Mutational analysis of a nanobody against an AAA+ ATPase domain

The nanobody covers a largely hydrophobic surface around the C-terminal strand of its target, an AAA+ ATPase domain-containing protein from Candidatus Verstraetearchaeota. All structures and binding outcomes described here are computed predictions, with no experimental measurement behind them.

Target sequence: MKMPIDCIKNFIGKKVLIKGEVKSGKTKLCEEILNEMIKYFPPSKITVIDLAPSKKYFKDIILGGTMSVPNGVIYLRPSIVYAPRLEGKNKEEVLELARRNAMNIENIFKIYENNPSEILFINDITLYFHAGSFERIIELIKYPKTLICNAYEGEKLHDDKESGITIREREMLKKFEEYMDIIIKL

Starting nanobody: QVQLVESGGGLVQAGDSLTLSCAASGRTSSLKAMGWFRQHPGKEREFVASILLIGGTTYYADSVKGRFTISRDDVKNMVYLQMNSLKPEDTAVYYCAAVKKRILSEVGDEYDYWGQGTQVTVSS

In silico complex, binder last:
């Protein structure tokens, strides 16, 4: 189903955050918004930074997937993104995977900042919040005029092996919301 | 401290239009967003539409996009739901909801205040 044209006009020049549980439709909504925007903007003015975890399937949980993007949209993604709470066997492994994510994602931020776009989509920014720098992400989002991003907020991903990344993720999200013009919760 | 009262429900034919109204009273200056939910018989309540009270940004459920319009009259402290091209599947009790946070939410638990609901019945 297509987004109405007036919904897209509401997002131009704004910072929009879509949040919710796994399988709530966050990535699908971002894809719908992107597909509507390409009717009005050249794809070359749009970048997608895709941070969805590389491994999606776990015993009891299926994580959100990557964004499908139209031809001509600039697509940036780390070679690997871990799901630290699900892949780490203990506190130390969870923290190490979160640290590796932050380092790999910051390399993607540098690539974007060398050739920024007017419109930026970020799929699953939550993976950066586990060990990333708040100041770093706030600097990144100053580059585009329009930001559409999504993040996890829920209870299904809570066991972090006492690493503290679940609390850090929640606190980072709350702070990040203060910089958003529009928040949509699915 | 905030009371919401819906009105405008009724029985209509498929293809008709209907406007629902939600009157807010009490400490309404604290409200940041309002929305409409509906409940089909025997089903859980589902999101319909929401609006930010400053800026006027709107958000709609897929099932009503292009047919329903949410709007606000700041002078009267009213929020409206214009429902066009009504279908039998739109039959439900419609609830107005309001929240003190600046958020467009599909999740009912985010809303602080609820109206009592108004019945909309669309016959084929």

Residues are numbered sequentially along each chain, not by an antibody convention. In the starting complex, the binder's CDR3 runs alongside the target strand, with Leu104 and Glu106 making backbone hydrogen bonds to it, while Thr57 and Tyr59 of CDR2 rest on target Ile182 and Ile184, respectively. Each step mutates the template, meaning the best design so far.

Step 1. With L31I+T57S+I103L, predicted affinity decreases. In the template, binder Thr57 lies against target Asn10 and Ile182, Ile103 lies against target Ile183 and Lys185, and Leu31 in CDR1 makes no stable contact. The variant cannot be placed reliably on the target, and none of these conservative mutations can be singled out. The starting design remains the template.

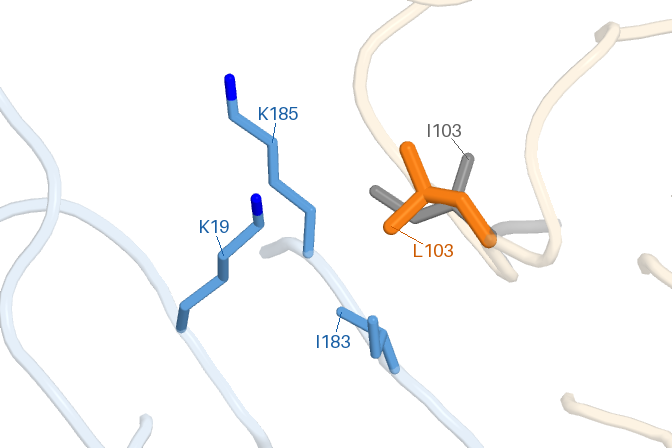
I103L beside target Lys19, Ile183 and Lys185, with the old side chain gray, the new one orange and target residues blue. Here and below, any dashes link polar atoms that lie close in one sampled model; the text follows the consensus of the predictions, so the two can differ.

Step 2. I103E+E106W+V107Q gives a far poorer predicted binder and is discarded. All three original CDR3 residues touch target Lys185, and Glu106 also meets target Leu186. No dependable pose emerges, but polar replacements for Ile103 and Val107 may weaken nonpolar packing, and a bulky tryptophan may disturb the backbone pairing.

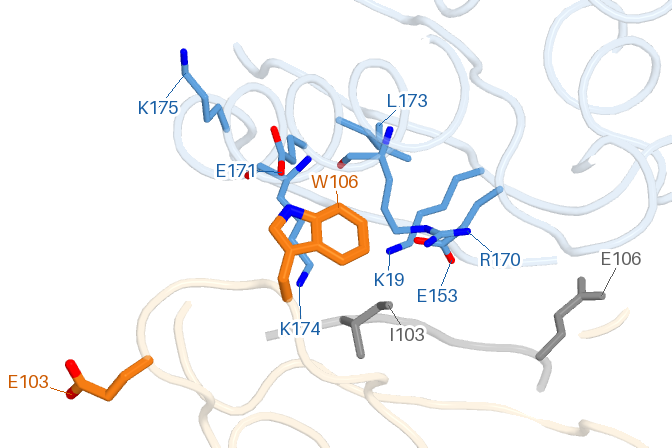
E106W and I103E overlaid on the template's pose, with target residues including Lys19, Glu153, Arg170 and Lys174.

Step 3. Predicted affinity falls steeply with Y59M+I103W+E106Y, so the template stands. Binder Tyr59, Ile103 and Glu106 together cover the target from Ile183 to Leu186. The variant's placement is uncertain; losing an aromatic ring in CDR2 and adding large rings in CDR3 could each spoil that fit.

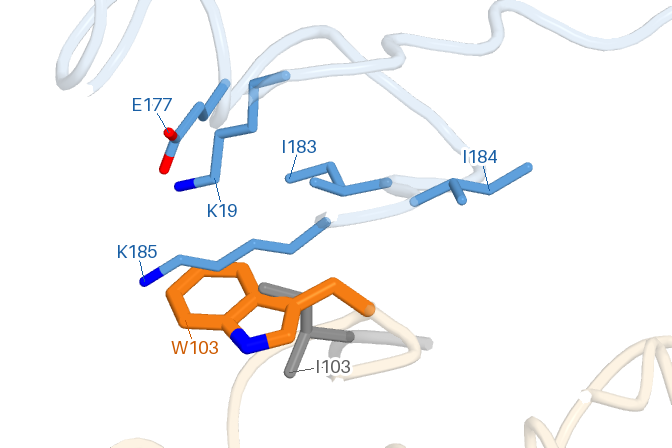
I103W with target Lys19, Glu177, Ile183, Ile184 and Lys185.

Step 4. L52V alone makes the nanobody much less likely to bind, by the model, and is not kept. Leu52 in CDR2 has no persistent target contact, yet the valine variant lacks a well-defined binding mode. The contacts do not explain this, although a shorter, beta-branched side chain might support the binding loops less well.

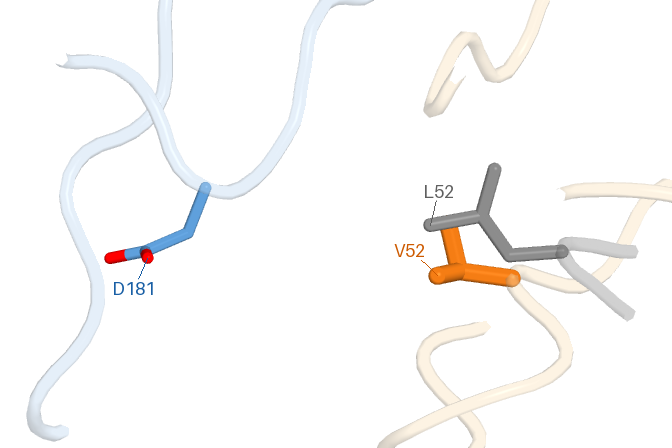
L52V with target Asp181.

Step 5. The L52R+Y59D+R102F variant is predicted to bind far more weakly, leaving the template unchanged. Binder Tyr59 originally rests on target Ile184, and Arg102 hydrogen-bonds to the backbone of target Asp181. No new contacts can be trusted. Aspartate probably suits the hydrophobic surface poorly, and phenylalanine has no side-chain donor, but the new charge at position 52 may also contribute.

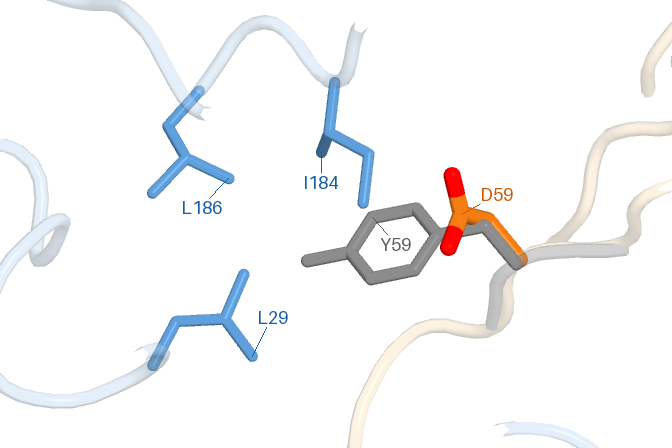
Y59D overlaid on the template's pose, with target Leu29, Ile184 and Leu186.

Step 6. With Y59K+S105T+E106R, predicted affinity decreases sharply, and the mutations are dropped. In the template, Tyr59 meets target Ile184, Ser105 grazes target Lys185, and Glu106 pairs with that lysine's backbone. The variant has no reliable pose. Added positive charge near this lysine and its hydrophobic neighbors may be unfavorable, as may branching at binder position 105.

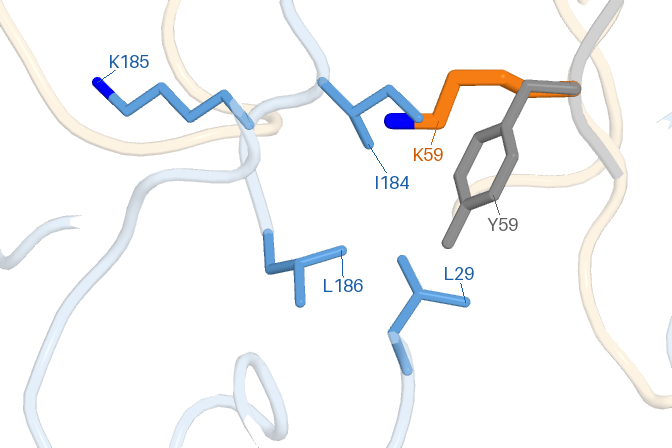
Y59K overlaid on the template's pose, with target Leu29, Ile184, Lys185 and Leu186.

Step 7. Predicted affinity rises with L52Y+T58N+I103L, which becomes the template. Where Leu52 had no lasting contact, Tyr52 packs against target Ile182 and hydrogen-bonds to the backbone of target Ile183. Binder Asn58 only brushes target Asn10, Leu103 keeps target Ile183 but loses Lys185, and Arg102 gives up its bond to target Asp181. Tyrosine's reach and hydroxyl offer a plausible explanation, although its effect is not isolated.

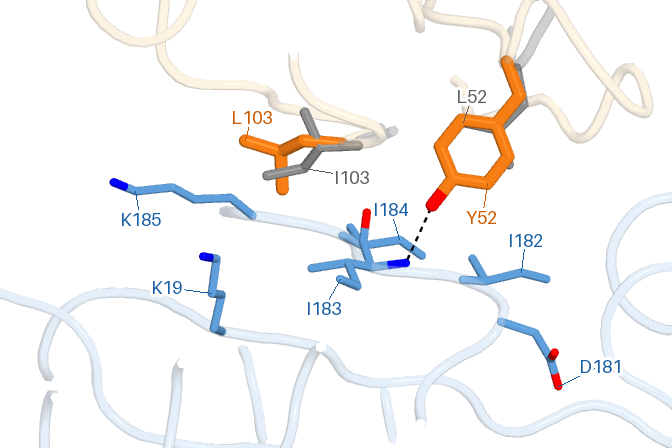
I103L and L52Y with target Lys19 and the stretch from Asp181 to Lys185.

Step 8. S105V yields a much poorer predicted binder and is set aside. Binder Ser105 touches target Lys185 only lightly, so lost contact hardly accounts for the variant's failure to settle on the target. Because this position lies between the backbone-pairing residues of CDR3, a branched, nonpolar side chain may distort their alignment.

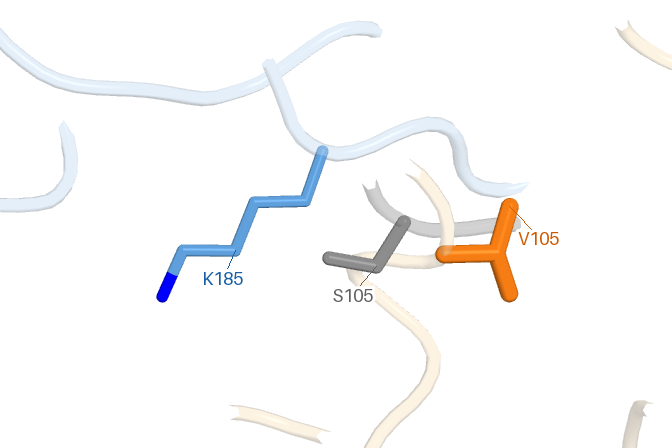
S105V overlaid on the template's pose, with target Lys185.

Step 9. After T57H, predicted affinity falls markedly, and the template keeps threonine. Binder His57 retains the contact with target Ile182 and adds one with target Asn10, while Arg102 regains its bond to the backbone of target Asp181. These additions do not explain the outcome; the imidazole ring may simply be too large to sit comfortably here.

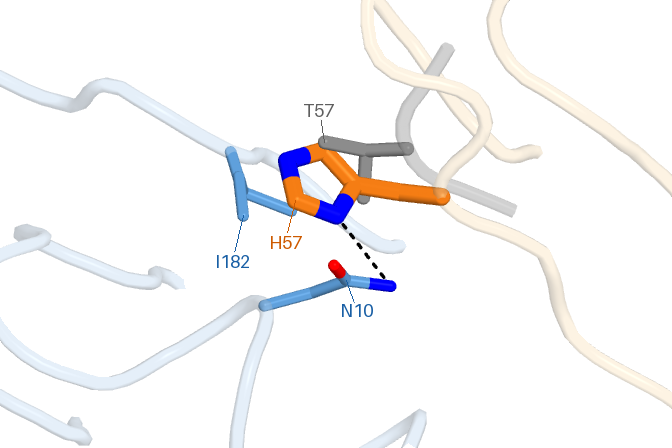
T57H with target Asn10 and Ile182.

Step 10. T57G+N58G+E110K is far less likely to bind, by the model, and is rejected. Binder Glu110 forms a salt bridge with target Lys185, though it also lies near target Glu153, and lysine cannot preserve that bridge. The adjacent glycines remove side chains next to target Ile182 and Asn10 and may loosen CDR2. With no credible pose, both explanations remain open.

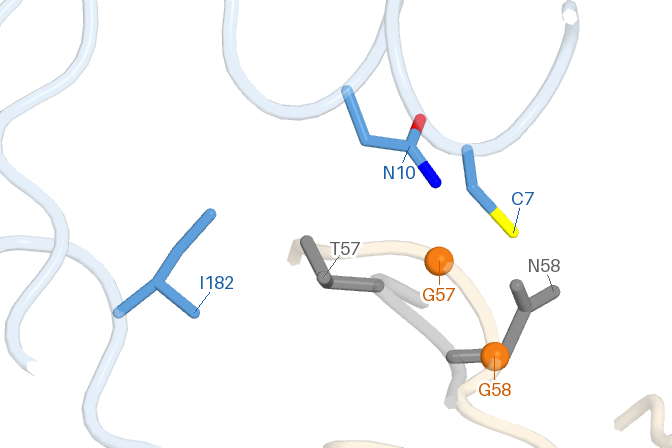
T57G and N58G overlaid on the template's pose, with target Cys7, Asn10 and Ile182.

Step 11. With T57S, the nanobody is predicted to bind more tightly, and the mutation is carried forward. Like threonine, Ser57 rests on target Ile182, and binder Arg102 recovers its hydrogen bond to the backbone of target Asp181. That bond also returns with histidine, so it is not a sufficient explanation. Removing a methyl group while keeping the hydroxyl may ease a close fit.

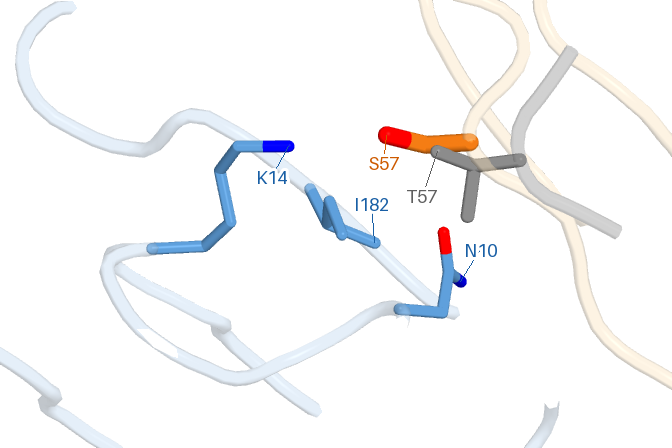
T57S with target Asn10, Lys14 and Ile182.

Step 12. S29F+L31I+I54R is a poorer predicted binder and is not adopted. None of these CDR1 and CDR2 positions contacts the target consistently, before or after mutation. Binder Arg102 nevertheless loses its bond to target Asp181, suggesting an indirect effect on loop arrangement.

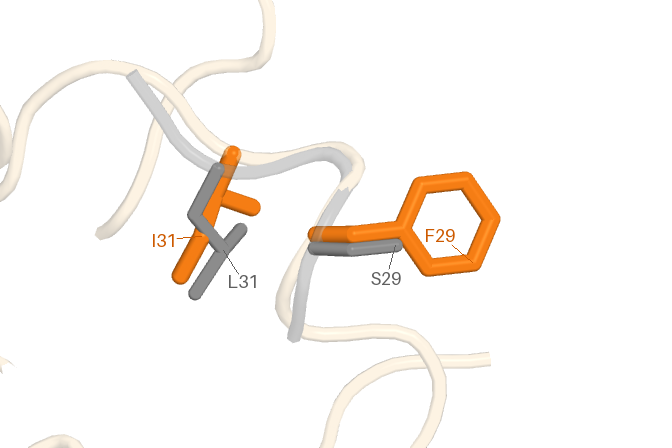
S29F and L31I, with no target residue near enough to be drawn.

Step 13. With S29F+I54R+V99T, predicted affinity increases, and the variant becomes the template. Neither the old nor the new residues engage the target steadily, so their contacts cannot explain the gain. The variant differs from that of step 12 only in keeping Leu31 and acquiring Thr99. This suggests that L31I, also present in step 1, is harmful, that V99T is helpful, or both.

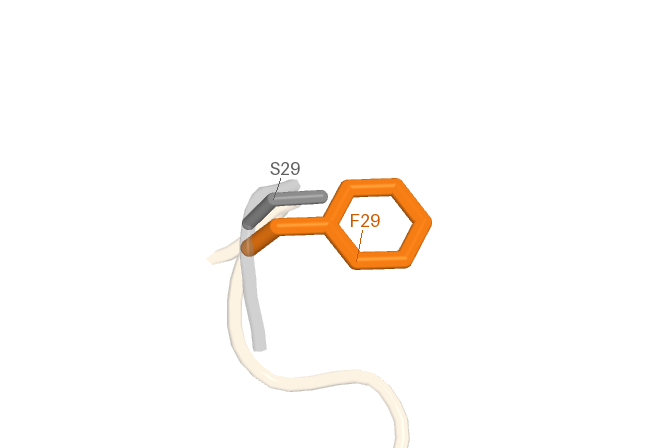
S29F, with no target residue near enough to be drawn.

Step 14. Y59V+R102N+L104A is predicted to bind much more weakly, and the template is retained. Its Tyr59 now spans target Leu29, Ile184 and Leu186, its Arg102 bonds to the backbone of target Met180 and Asp181, and its Leu104 pairs with target Ile183 and Lys185. The variant cannot be positioned with confidence. Alanine could in principle keep the backbone pairing, but shortening all three side chains probably sacrifices packing and reach.

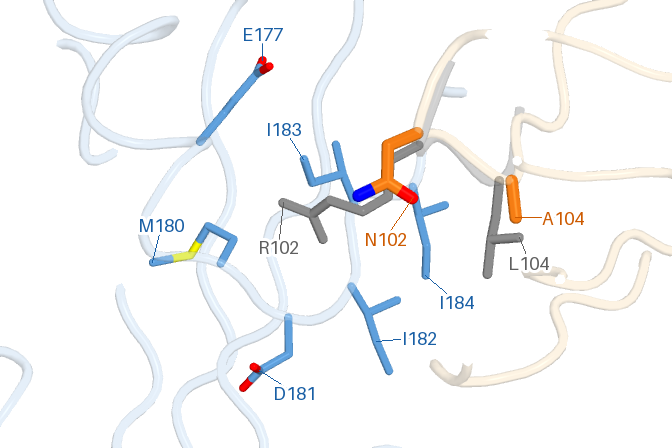
R102N and L104A overlaid on the template's pose, with target Glu177 and Met180 through Ile184.

Step 15. For R102N alone, predicted affinity falls, so arginine stays. Binder Asn102 loses the hydrogen bonds to target Met180 and Asp181 and merely skims target Ile183, presumably because it is too short to reach the same backbone groups. The loss is smaller than in step 14, implying an additional cost there from Y59V, L104A or both.

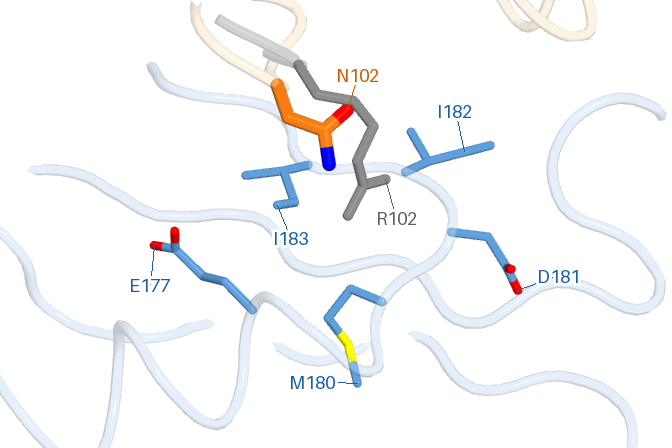
R102N with target Glu177 and Met180 through Ile183.

Step 16. N58T+L103Y+L104Y makes binding far less likely, by the model, and is not carried forward. In the template, Asn58 makes a backbone hydrogen bond to target Asn10, while Leu103 packs against target Ile183 and Lys185 and Leu104 pairs with their backbone. No convincing pose is found. Adjacent tyrosines may crowd this pairing, although the reversion at position 58 cannot be excluded as a cause.

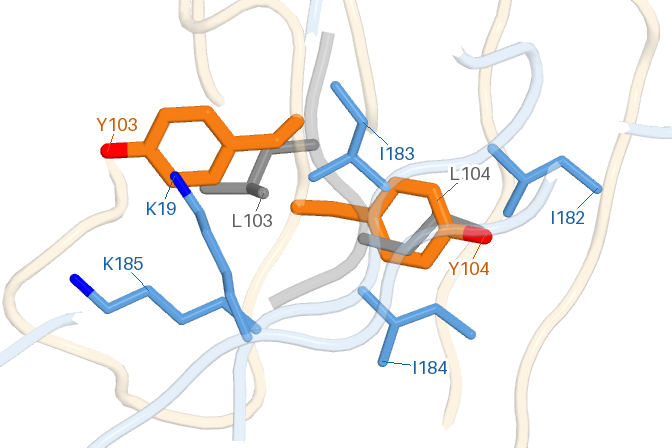
L103Y and L104Y overlaid on the template's pose, with target Lys19 and Ile182 through Lys185.

The best design overall comes from step 13 and carries S29F+L52Y+I54R+T57S+T58N+V99T+I103L. It is a far better predicted binder than the starting nanobody, and its interface is modelled with confidence.

Final nanobody: QVQLVESGGGLVQAGDSLTLSCAASGRTFSLKAMGWFRQHPGKEREFVASIYLRGGSNYYADSVKGRFTISRDDVKNMVYLQMNSLKPEDTAVYYCAATKKRLLSEVGDEYDYWGQGTQVTVSS

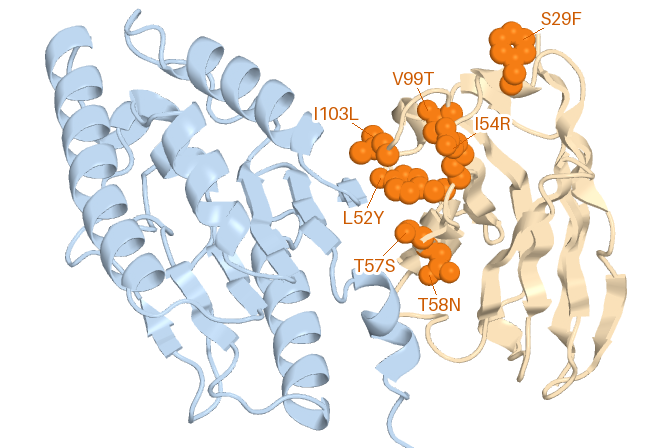
The final complex, with the target pale blue, the binder pale orange and side chains that differ from the start as orange spheres.

The predictions favor a binder that pairs with the target's C-terminal strand through the backbone of Leu104 and Glu106 and covers the hydrophobic side chains around it. In CDR3, the preferred arrangement has a long hydrogen-bond donor at 102 reaching the backbone of target Met180 and Asp181, aliphatic residues at 103, 104 and 107, serine at 105, and glutamate at 110 opposite target Lys185. In CDR2, it has Tyr52 and a small Ser57 against target Ile182, Asn58 beside target Asn10, and Tyr59 over target Leu29, Ile184 and Leu186.

Single mutations argue against valine at binder positions 52 and 105, histidine at 57 and asparagine at 102. Combined mutations argue, less specifically, against replacing Tyr59, placing aromatic rings at 103, 104 or 106, and reversing the charge at 110. Positions with little or no target contact also shift predicted affinity, so the residues that shape the loops deserve attention alongside those that touch the strand.